The target is small ribosomal subunit protein bS6.

Target sequence: MALYEHVVITRPDISPAQVESFIEEMTTFLKEKGATVGKTEYWGLRSLAYPIKKQRKGHYSLINIDGPADAIHELERRQRIAEDVMRYMTVRVETLSDEPSPVLSRKERRRD

Starting nanobody sequence: QGQLVESGGGLVQPGGSLRLSCADAGDSFGISLTAWYRQAPGKERELVARIIGDIDIKYADFVKGRFTISRDNAKSTLYLQMNSLKPEDTAMYYCARIDFGTGDEPPKTYWGQGTRVTVSA

Backbone model:
Amino acid sequence: MALYEHVVITRPDISPAQVESFIEEMTTFLKEKGATVGKTEYWGLRSLAYPIKKQRKGHYSLINIDGPADAIHELERRQRIAEDVMRYMTVRVETLSDEPSPVLSRKERRRD
Amino acid sequence: QGQLVESGGGLVQPGGSLRLSCADAGDSFGISLTAWYRQAPGKERELVARIIGDIDIKYADFVKGRFTISRDNAKSTLYLQMNSLKPEDTAMYYCARIDFGTGDEPPKTYWGQGTRVTVSA
């Protein structure tokens, strides 16, 4: 059992609703493999710093995972062949936060 | 080939500062996850801080507030500004680039050779 951040980039021509469904499917899959899913976030449709096969944008999503390494391996195997997935990775971390990621957390509002 | 080269380590007194740099010759620097890891003798390598693409930055809990990760995509260089250094920060510091997996290739991590940081009175 270990803690992970999983980042997945899906193709830009699917809708935000389809991305939400994809995240839900991923969460269900992970739970079936014995993992606990924490924070899930949609980071939006974002420009890529380097074009990926003519695509200049992609939908970024983050999933926090507490679970066995086998769950991660199975998730990545599934994503490798998924039609909508362009990129994926998983990074082992020492702690997971329930706080919104900086990209989504608190829009900076000036006290005017 | 995508070779990562760290620099900027050294000997510093507690409370001191160092700035680490990592030059990356790879083509995918701007879309990858780039990170600093550290490894003290007899311990496992652990994540210090990471940047995902041009989107998000996170730090390990033990270094929050003291270190600042940044990168310059035009120069393909990753930085770690380390302030308020403690003896517990003594370790070999490694730069890493983690390329996203695709349908053709799994995710792959590239490591530098490391730069030593020693914090002692």

All structures and binding outcomes here are computed predictions, not laboratory measurements.

The first variant carries D56→H in CDR2 (numbering runs sequentially along each chain). D56 rests against target W43 and hydrogen-bonds to the backbone of target V103. The change greatly decreases the nanobody's predicted affinity. No reliable bound arrangement emerges, so it is only a guess that histidine cannot replace that bond.

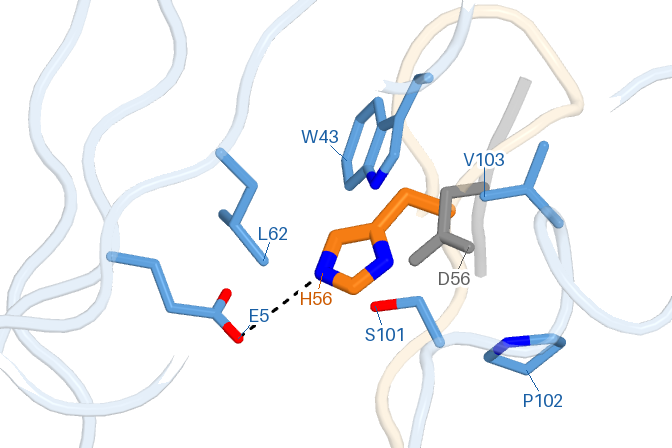
D56→H near target E5, W43, L62 and S101–V103, with the old side chain gray, the new one orange and target residues blue. Here and below, any dashes link polar atoms that lie close in one sampled model; the text goes by what most predictions agree on, which may be fewer bonds.

D54→Y, G101→D and P107→F come together. D54 has no stable contact, while in CDR3, G101 pairs backbones with target Y88 and P107 leans on that same residue. The combination is predicted to impair binding severely. The model cannot place this variant with confidence, and no single substitution can be blamed.

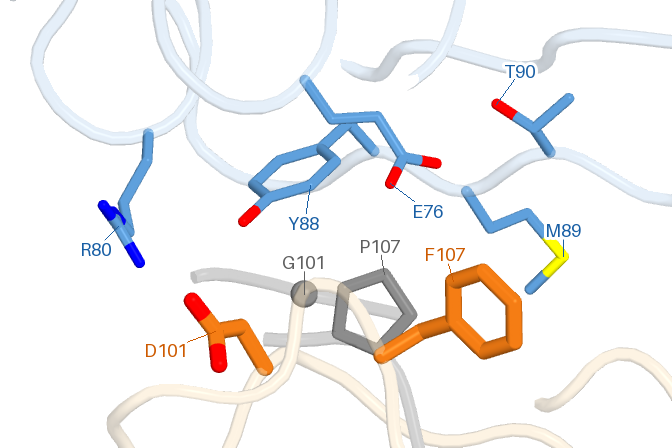
G101→D and P107→F laid onto the earlier pose, near target E76, R80 and Y88–T90.

D104→G replaces a CDR3 aspartate with no lasting target contact. Between the starting design and this variant, neither is predicted to bind better. Glycine finds no partner either, so probably little changes at the interface.

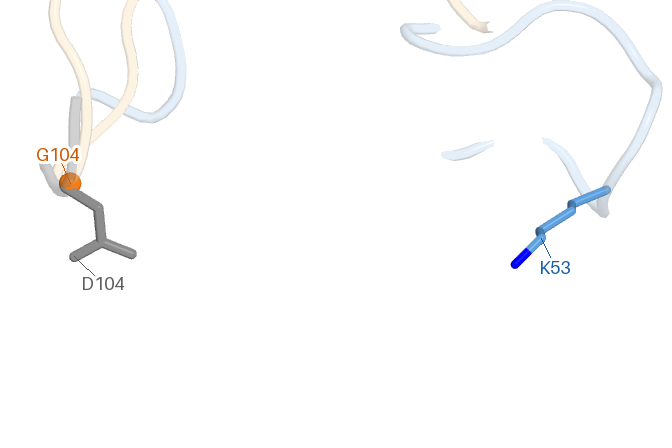
D104→G with target K53.

D56→S shortens the side chain that meets target W43 and the V103 backbone. In this binder, it reduces predicted binding. Serine still touches W43 but loses the hydrogen bond, perhaps because it cannot reach.

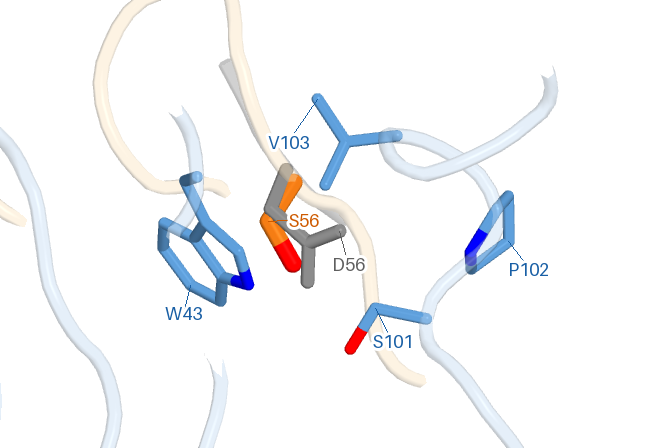
D56→S with target W43 and S101–V103.

I55→W enlarges a CDR2 residue nestled among target W43, R46, Y60 and V103. The change decreases computed affinity. Tryptophan loses W43 while keeping the others, suggesting that a compact branched side chain fits this patch better than a broad ring.

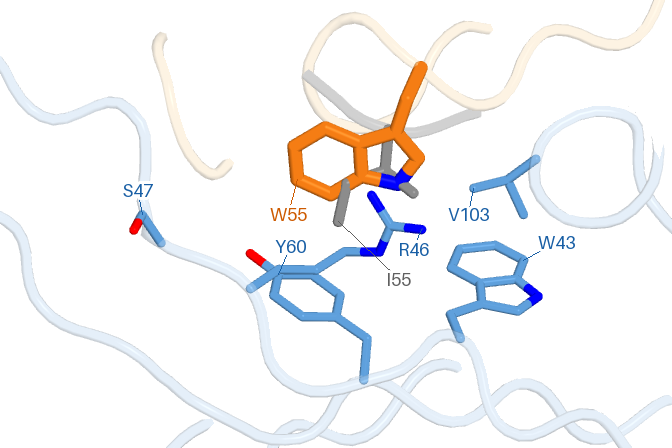
I55→W with target W43, R46, S47, Y60 and V103.

The next variant combines R50→T, I57→M and T102→I. In CDR2, R50 forms a salt bridge with target E5 and I57 grazes target P102; in CDR3, T102 lies against target R87. The set is expected to impair binding greatly, and it yields no dependable complex. Threonine cannot form the salt bridge, but that loss is not tested alone.

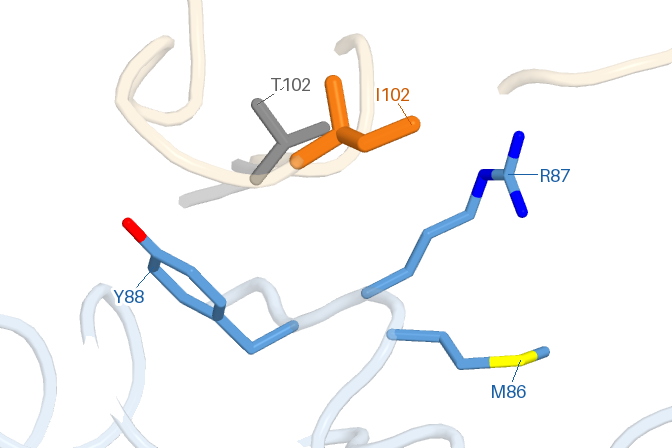
T102→I with target M86, R87 and Y88.

G103→R adds a long side chain where CDR3 only brushes target R80. Of the starting design and this variant, the better predicted binder is the variant, by far. The backbone of R103 hydrogen-bonds to target R80, so replacing flexible glycine may settle the loop in a useful shape. This becomes the best design so far.

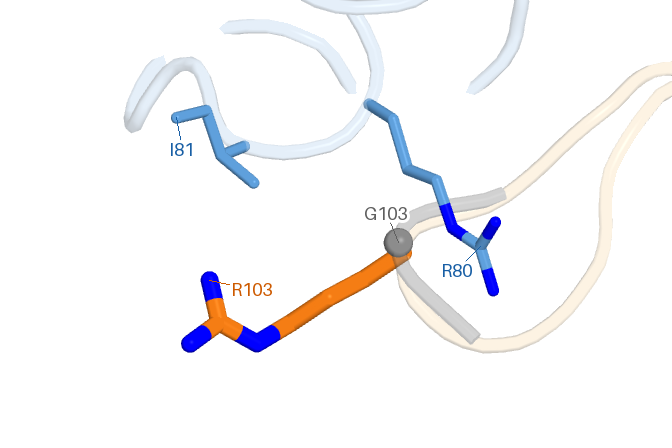
G103→R with target R80 and I81.

On that background come I31→D, F100→M and T102→D. I31 in CDR1 touches target L48, F100 in CDR3 sits among target V7, I9, R87, Y88 and M89, and T102 meets target R87. Together they leave predicted binding about the same and are not kept. D31 hydrogen-bonds to the backbone of target A49 and Y50, M100 retains phenylalanine's partners, and D102 forms a salt bridge with target R87. The new polar bonds may only repay the cost of stripping water from the charges.

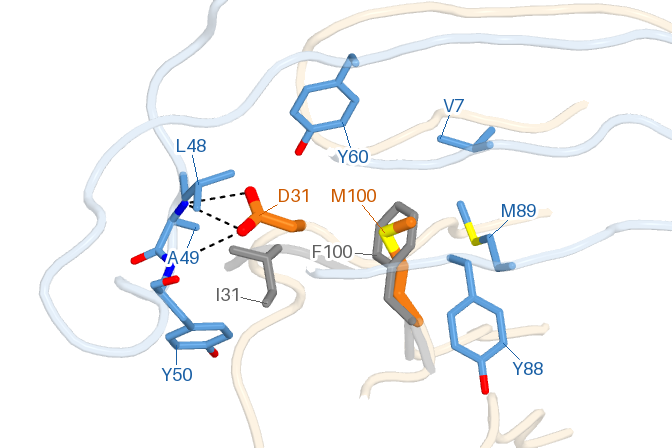
F100→M and I31→D with target V7, L48–Y50, Y60, Y88 and M89.

D56→F puts a nonpolar ring where aspartate touches target W43 and V103 and bonds to the latter's backbone. The change has little effect on modelled affinity and is set aside. F56 spreads over target W43, R46, Y60 and V103, while binder I55 loses W43, Y60 and V103. New packing seems to offset both the missing bond and the neighbor's losses.

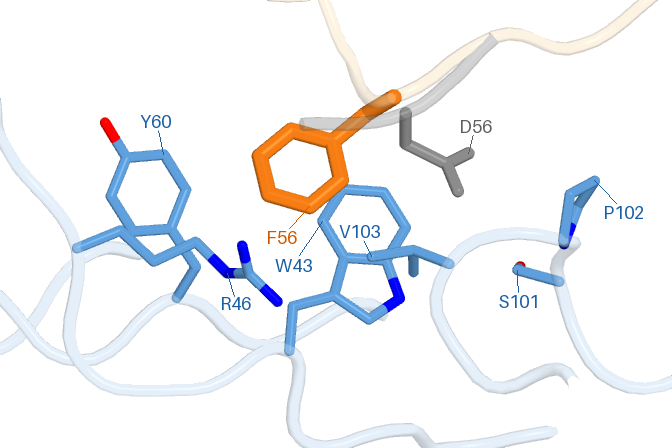
D56→F with target W43, R46, Y60 and S101–V103.

R50→K, F100→Y and P107→H alter, respectively, the salt bridge to target E5, the ring beside target V7 and I9, and the proline against target Y88 and M89. The trio is predicted to weaken binding sharply. Yet K50 and Y100 keep the old partners, and H107 adds hydrogen bonds to target E76 and the T90 backbone. The contacts do not explain the drop.

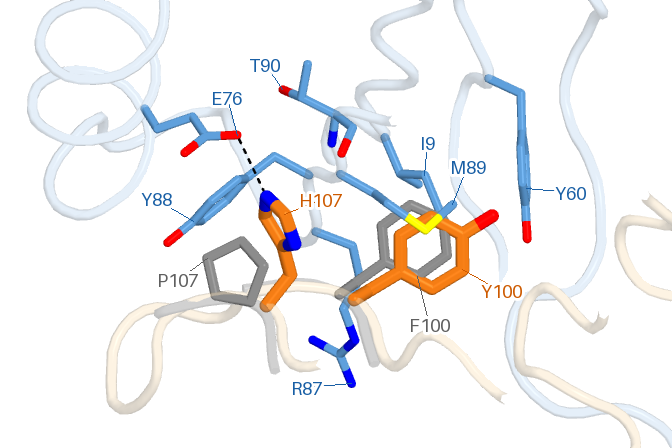
F100→Y and P107→H with target I9, Y60, E76 and R87–T90.

D104→L changes a residue whose backbone now hydrogen-bonds to target R80. Against the best design so far, the variant is the better predicted binder, and it is carried forward. L104 keeps the same bond. Since glycine removed the charge without benefit on the earlier background, leucine may help by shaping the loop, though no new contact shows this.

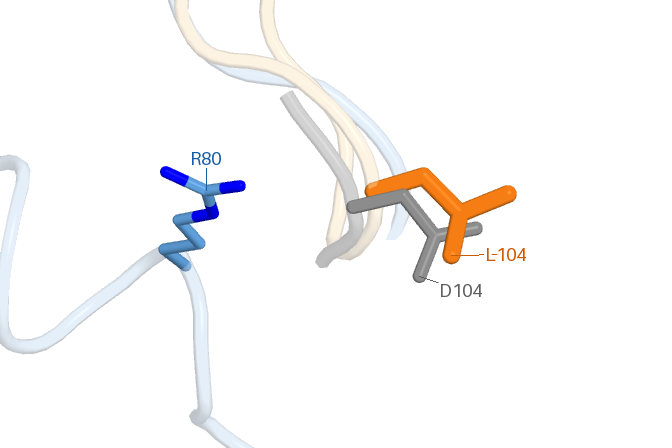
D104→L with target R80.

D99→N neutralizes a CDR3 residue that scarcely reaches target M89. In this binder, it leaves predicted binding essentially unchanged and is not retained. Asparagine is equally peripheral, suggesting that the charge matters little here.

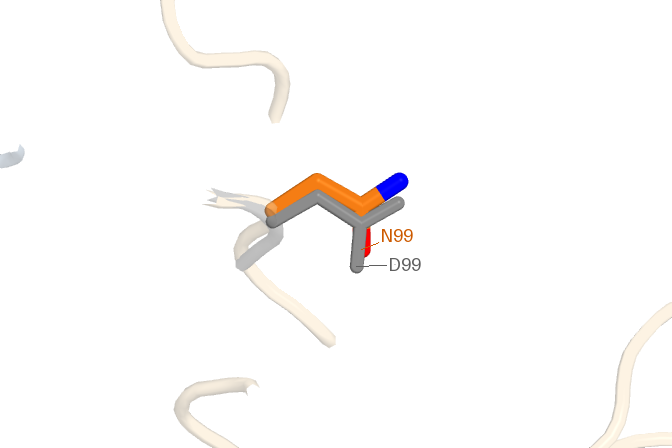
D99→N, with no target residue near enough to draw.

E105→G removes a CDR3 side chain at the fringe of target R80 and Y88. The change hardly alters computed affinity, so E105 stays. Glycine remains marginal, and although binder P107 gains contact with target E76, position 105 appears to contribute little.

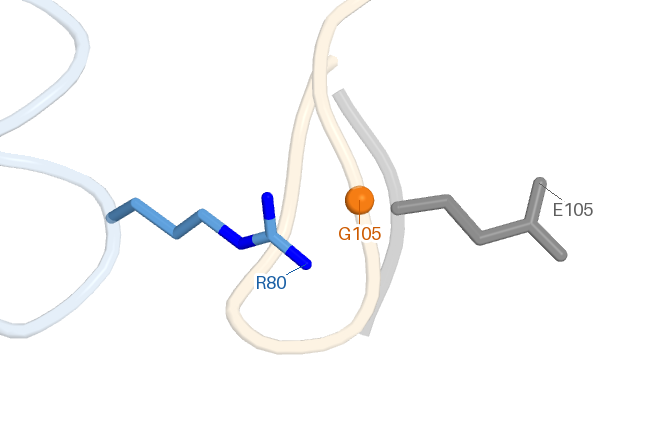
E105→G with target R80.

D27→L and S28→L, at CDR1 positions without stable contacts, accompany R50→H at the salt bridge to target E5. The group does not appreciably move predicted binding and is not adopted. H50 hydrogen-bonds to target E5, and binder K58 gains a bond to target S101. These may stand in for the lost bridge.

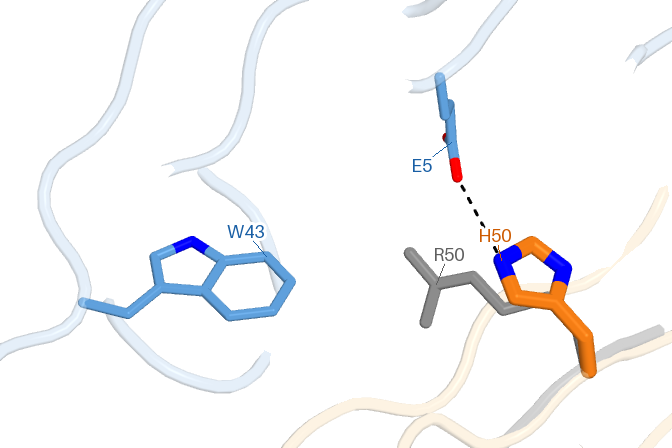
R50→H with target E5 and W43.

G101→A adds a methyl group where the binder pairs backbones with target Y88. Of the two designs, the better predicted binder is the best design so far. Alanine keeps the bond and touches Y88, but binder L104 loses its bond to target R80, and binder P107 and K58 lose packing against target Y88 and E5, respectively. Even a small side chain seems to shift the loop.

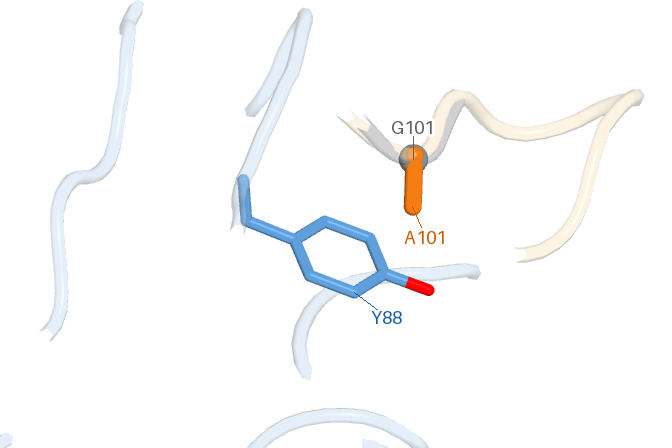
G101→A with target Y88.

D27→W, S28→N and P107→T change the uncontacted CDR1 pair and the proline lying against target Y88 and M89. In this binder, they boost predicted binding, and all are kept. W27 rests on target Y50, binder framework residue R71 hydrogen-bonds to that tyrosine, and T107 bonds to the backbone of target Y88. An unfavorable approach of binder E46 to target E94 also disappears. Aromatic packing and the new bonds may both help, but their shares cannot be separated.

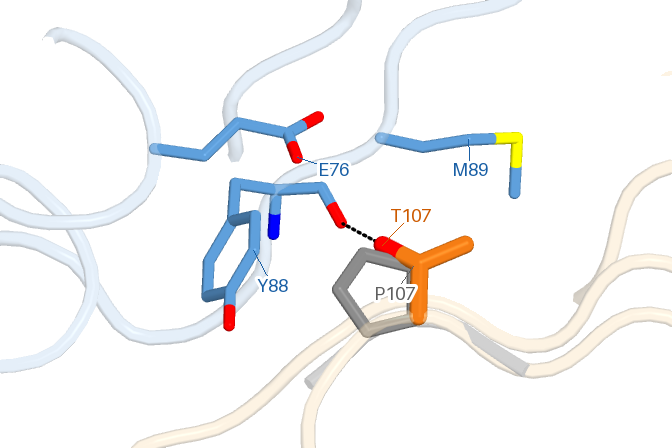
P107→T with target E76, Y88 and M89.

D56→R reverses the charge of a residue that touches target W43, P102 and V103 and bonds to the V103 backbone. The change greatly decreases predicted affinity. R56 bonds to the backbone of target S101 instead and lies near positively charged target R46, while CDR1 loses its contacts with target Y50. Repulsion plausibly disturbs the wider fit.

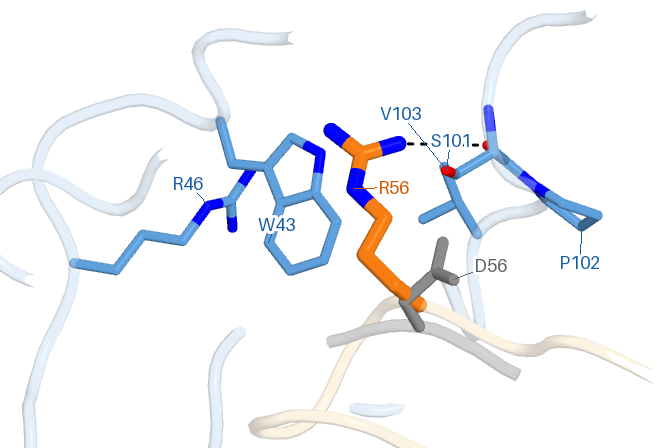
D56→R with target W43, R46 and S101–V103.

G30→E, R50→Y and R103→F span the CDRs. G30 skims target L48 and A49, R50 pairs with target E5, and R103, besides its bond to target R80, now touches target I81 and hydrogen-bonds to its backbone. The combination is predicted to impair binding heavily. E30 touches target A49 and binder Y50 hydrogen-bonds to E5, but F103 keeps only the R80 bond, and CDR1 loses its backbone pairing with target L48 and Y50. Losses in either loop could be responsible.

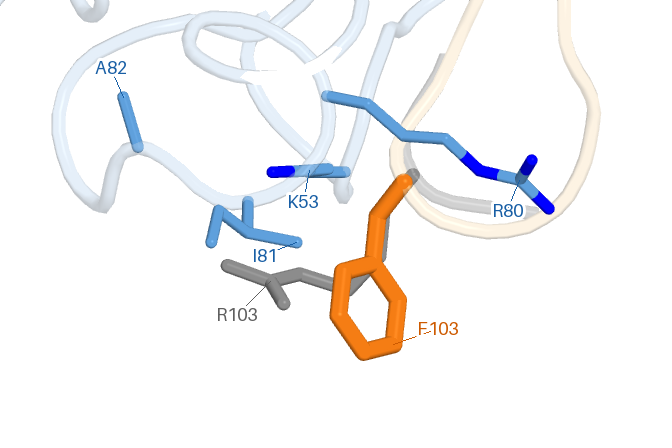
R103→F with target K53, R80, I81 and A82.

The best design overall carries D27→W, S28→N, G103→R, D104→L and P107→T, and is predicted to bind far better than the start.

Final sequence: QGQLVESGGGLVQPGGSLRLSCADAGWNFGISLTAWYRQAPGKERELVARIIGDIDIKYADFVKGRFTISRDNAKSTLYLQMNSLKPEDTAMYYCARIDFGTRLEPTKTYWGQGTRVTVSA

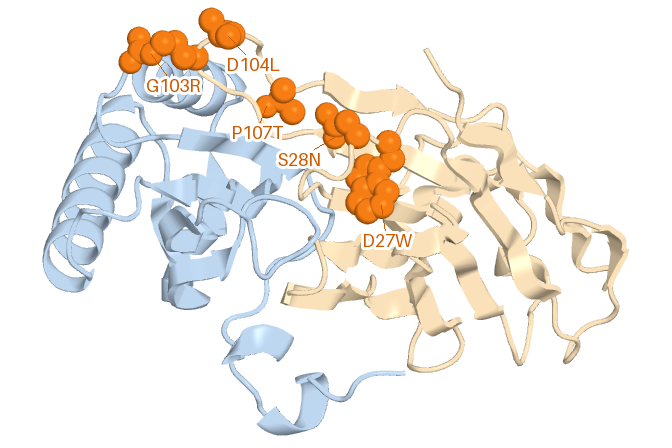
The final complex, with the target pale blue, the binder pale orange and side chains that differ from the start as orange spheres.

For this target, the predictions favor a CDR3 that lays a large nonpolar side chain, such as F100, across target V7, I9 and R87–M89, with glycine at 101 for close backbone pairing with target Y88. Arginine at 103 and leucine at 104, beside target R80 and I81, are the gains supported by single substitutions. In CDR2, they favor compact, hydrophobic I55 against target W43 and Y60, D56 bonding to the target V103 backbone, and R50 and K58 pairing with target E5. W27 against target Y50 and T107 at the target Y88 backbone are favored as part of a group.

The predictions argue against arginine, histidine or serine at binder position 56, tryptophan at 55, and even a small side chain at 101. They also caution against judging a variant by its added hydrogen bonds, which can accompany unchanged or much weaker predicted binding.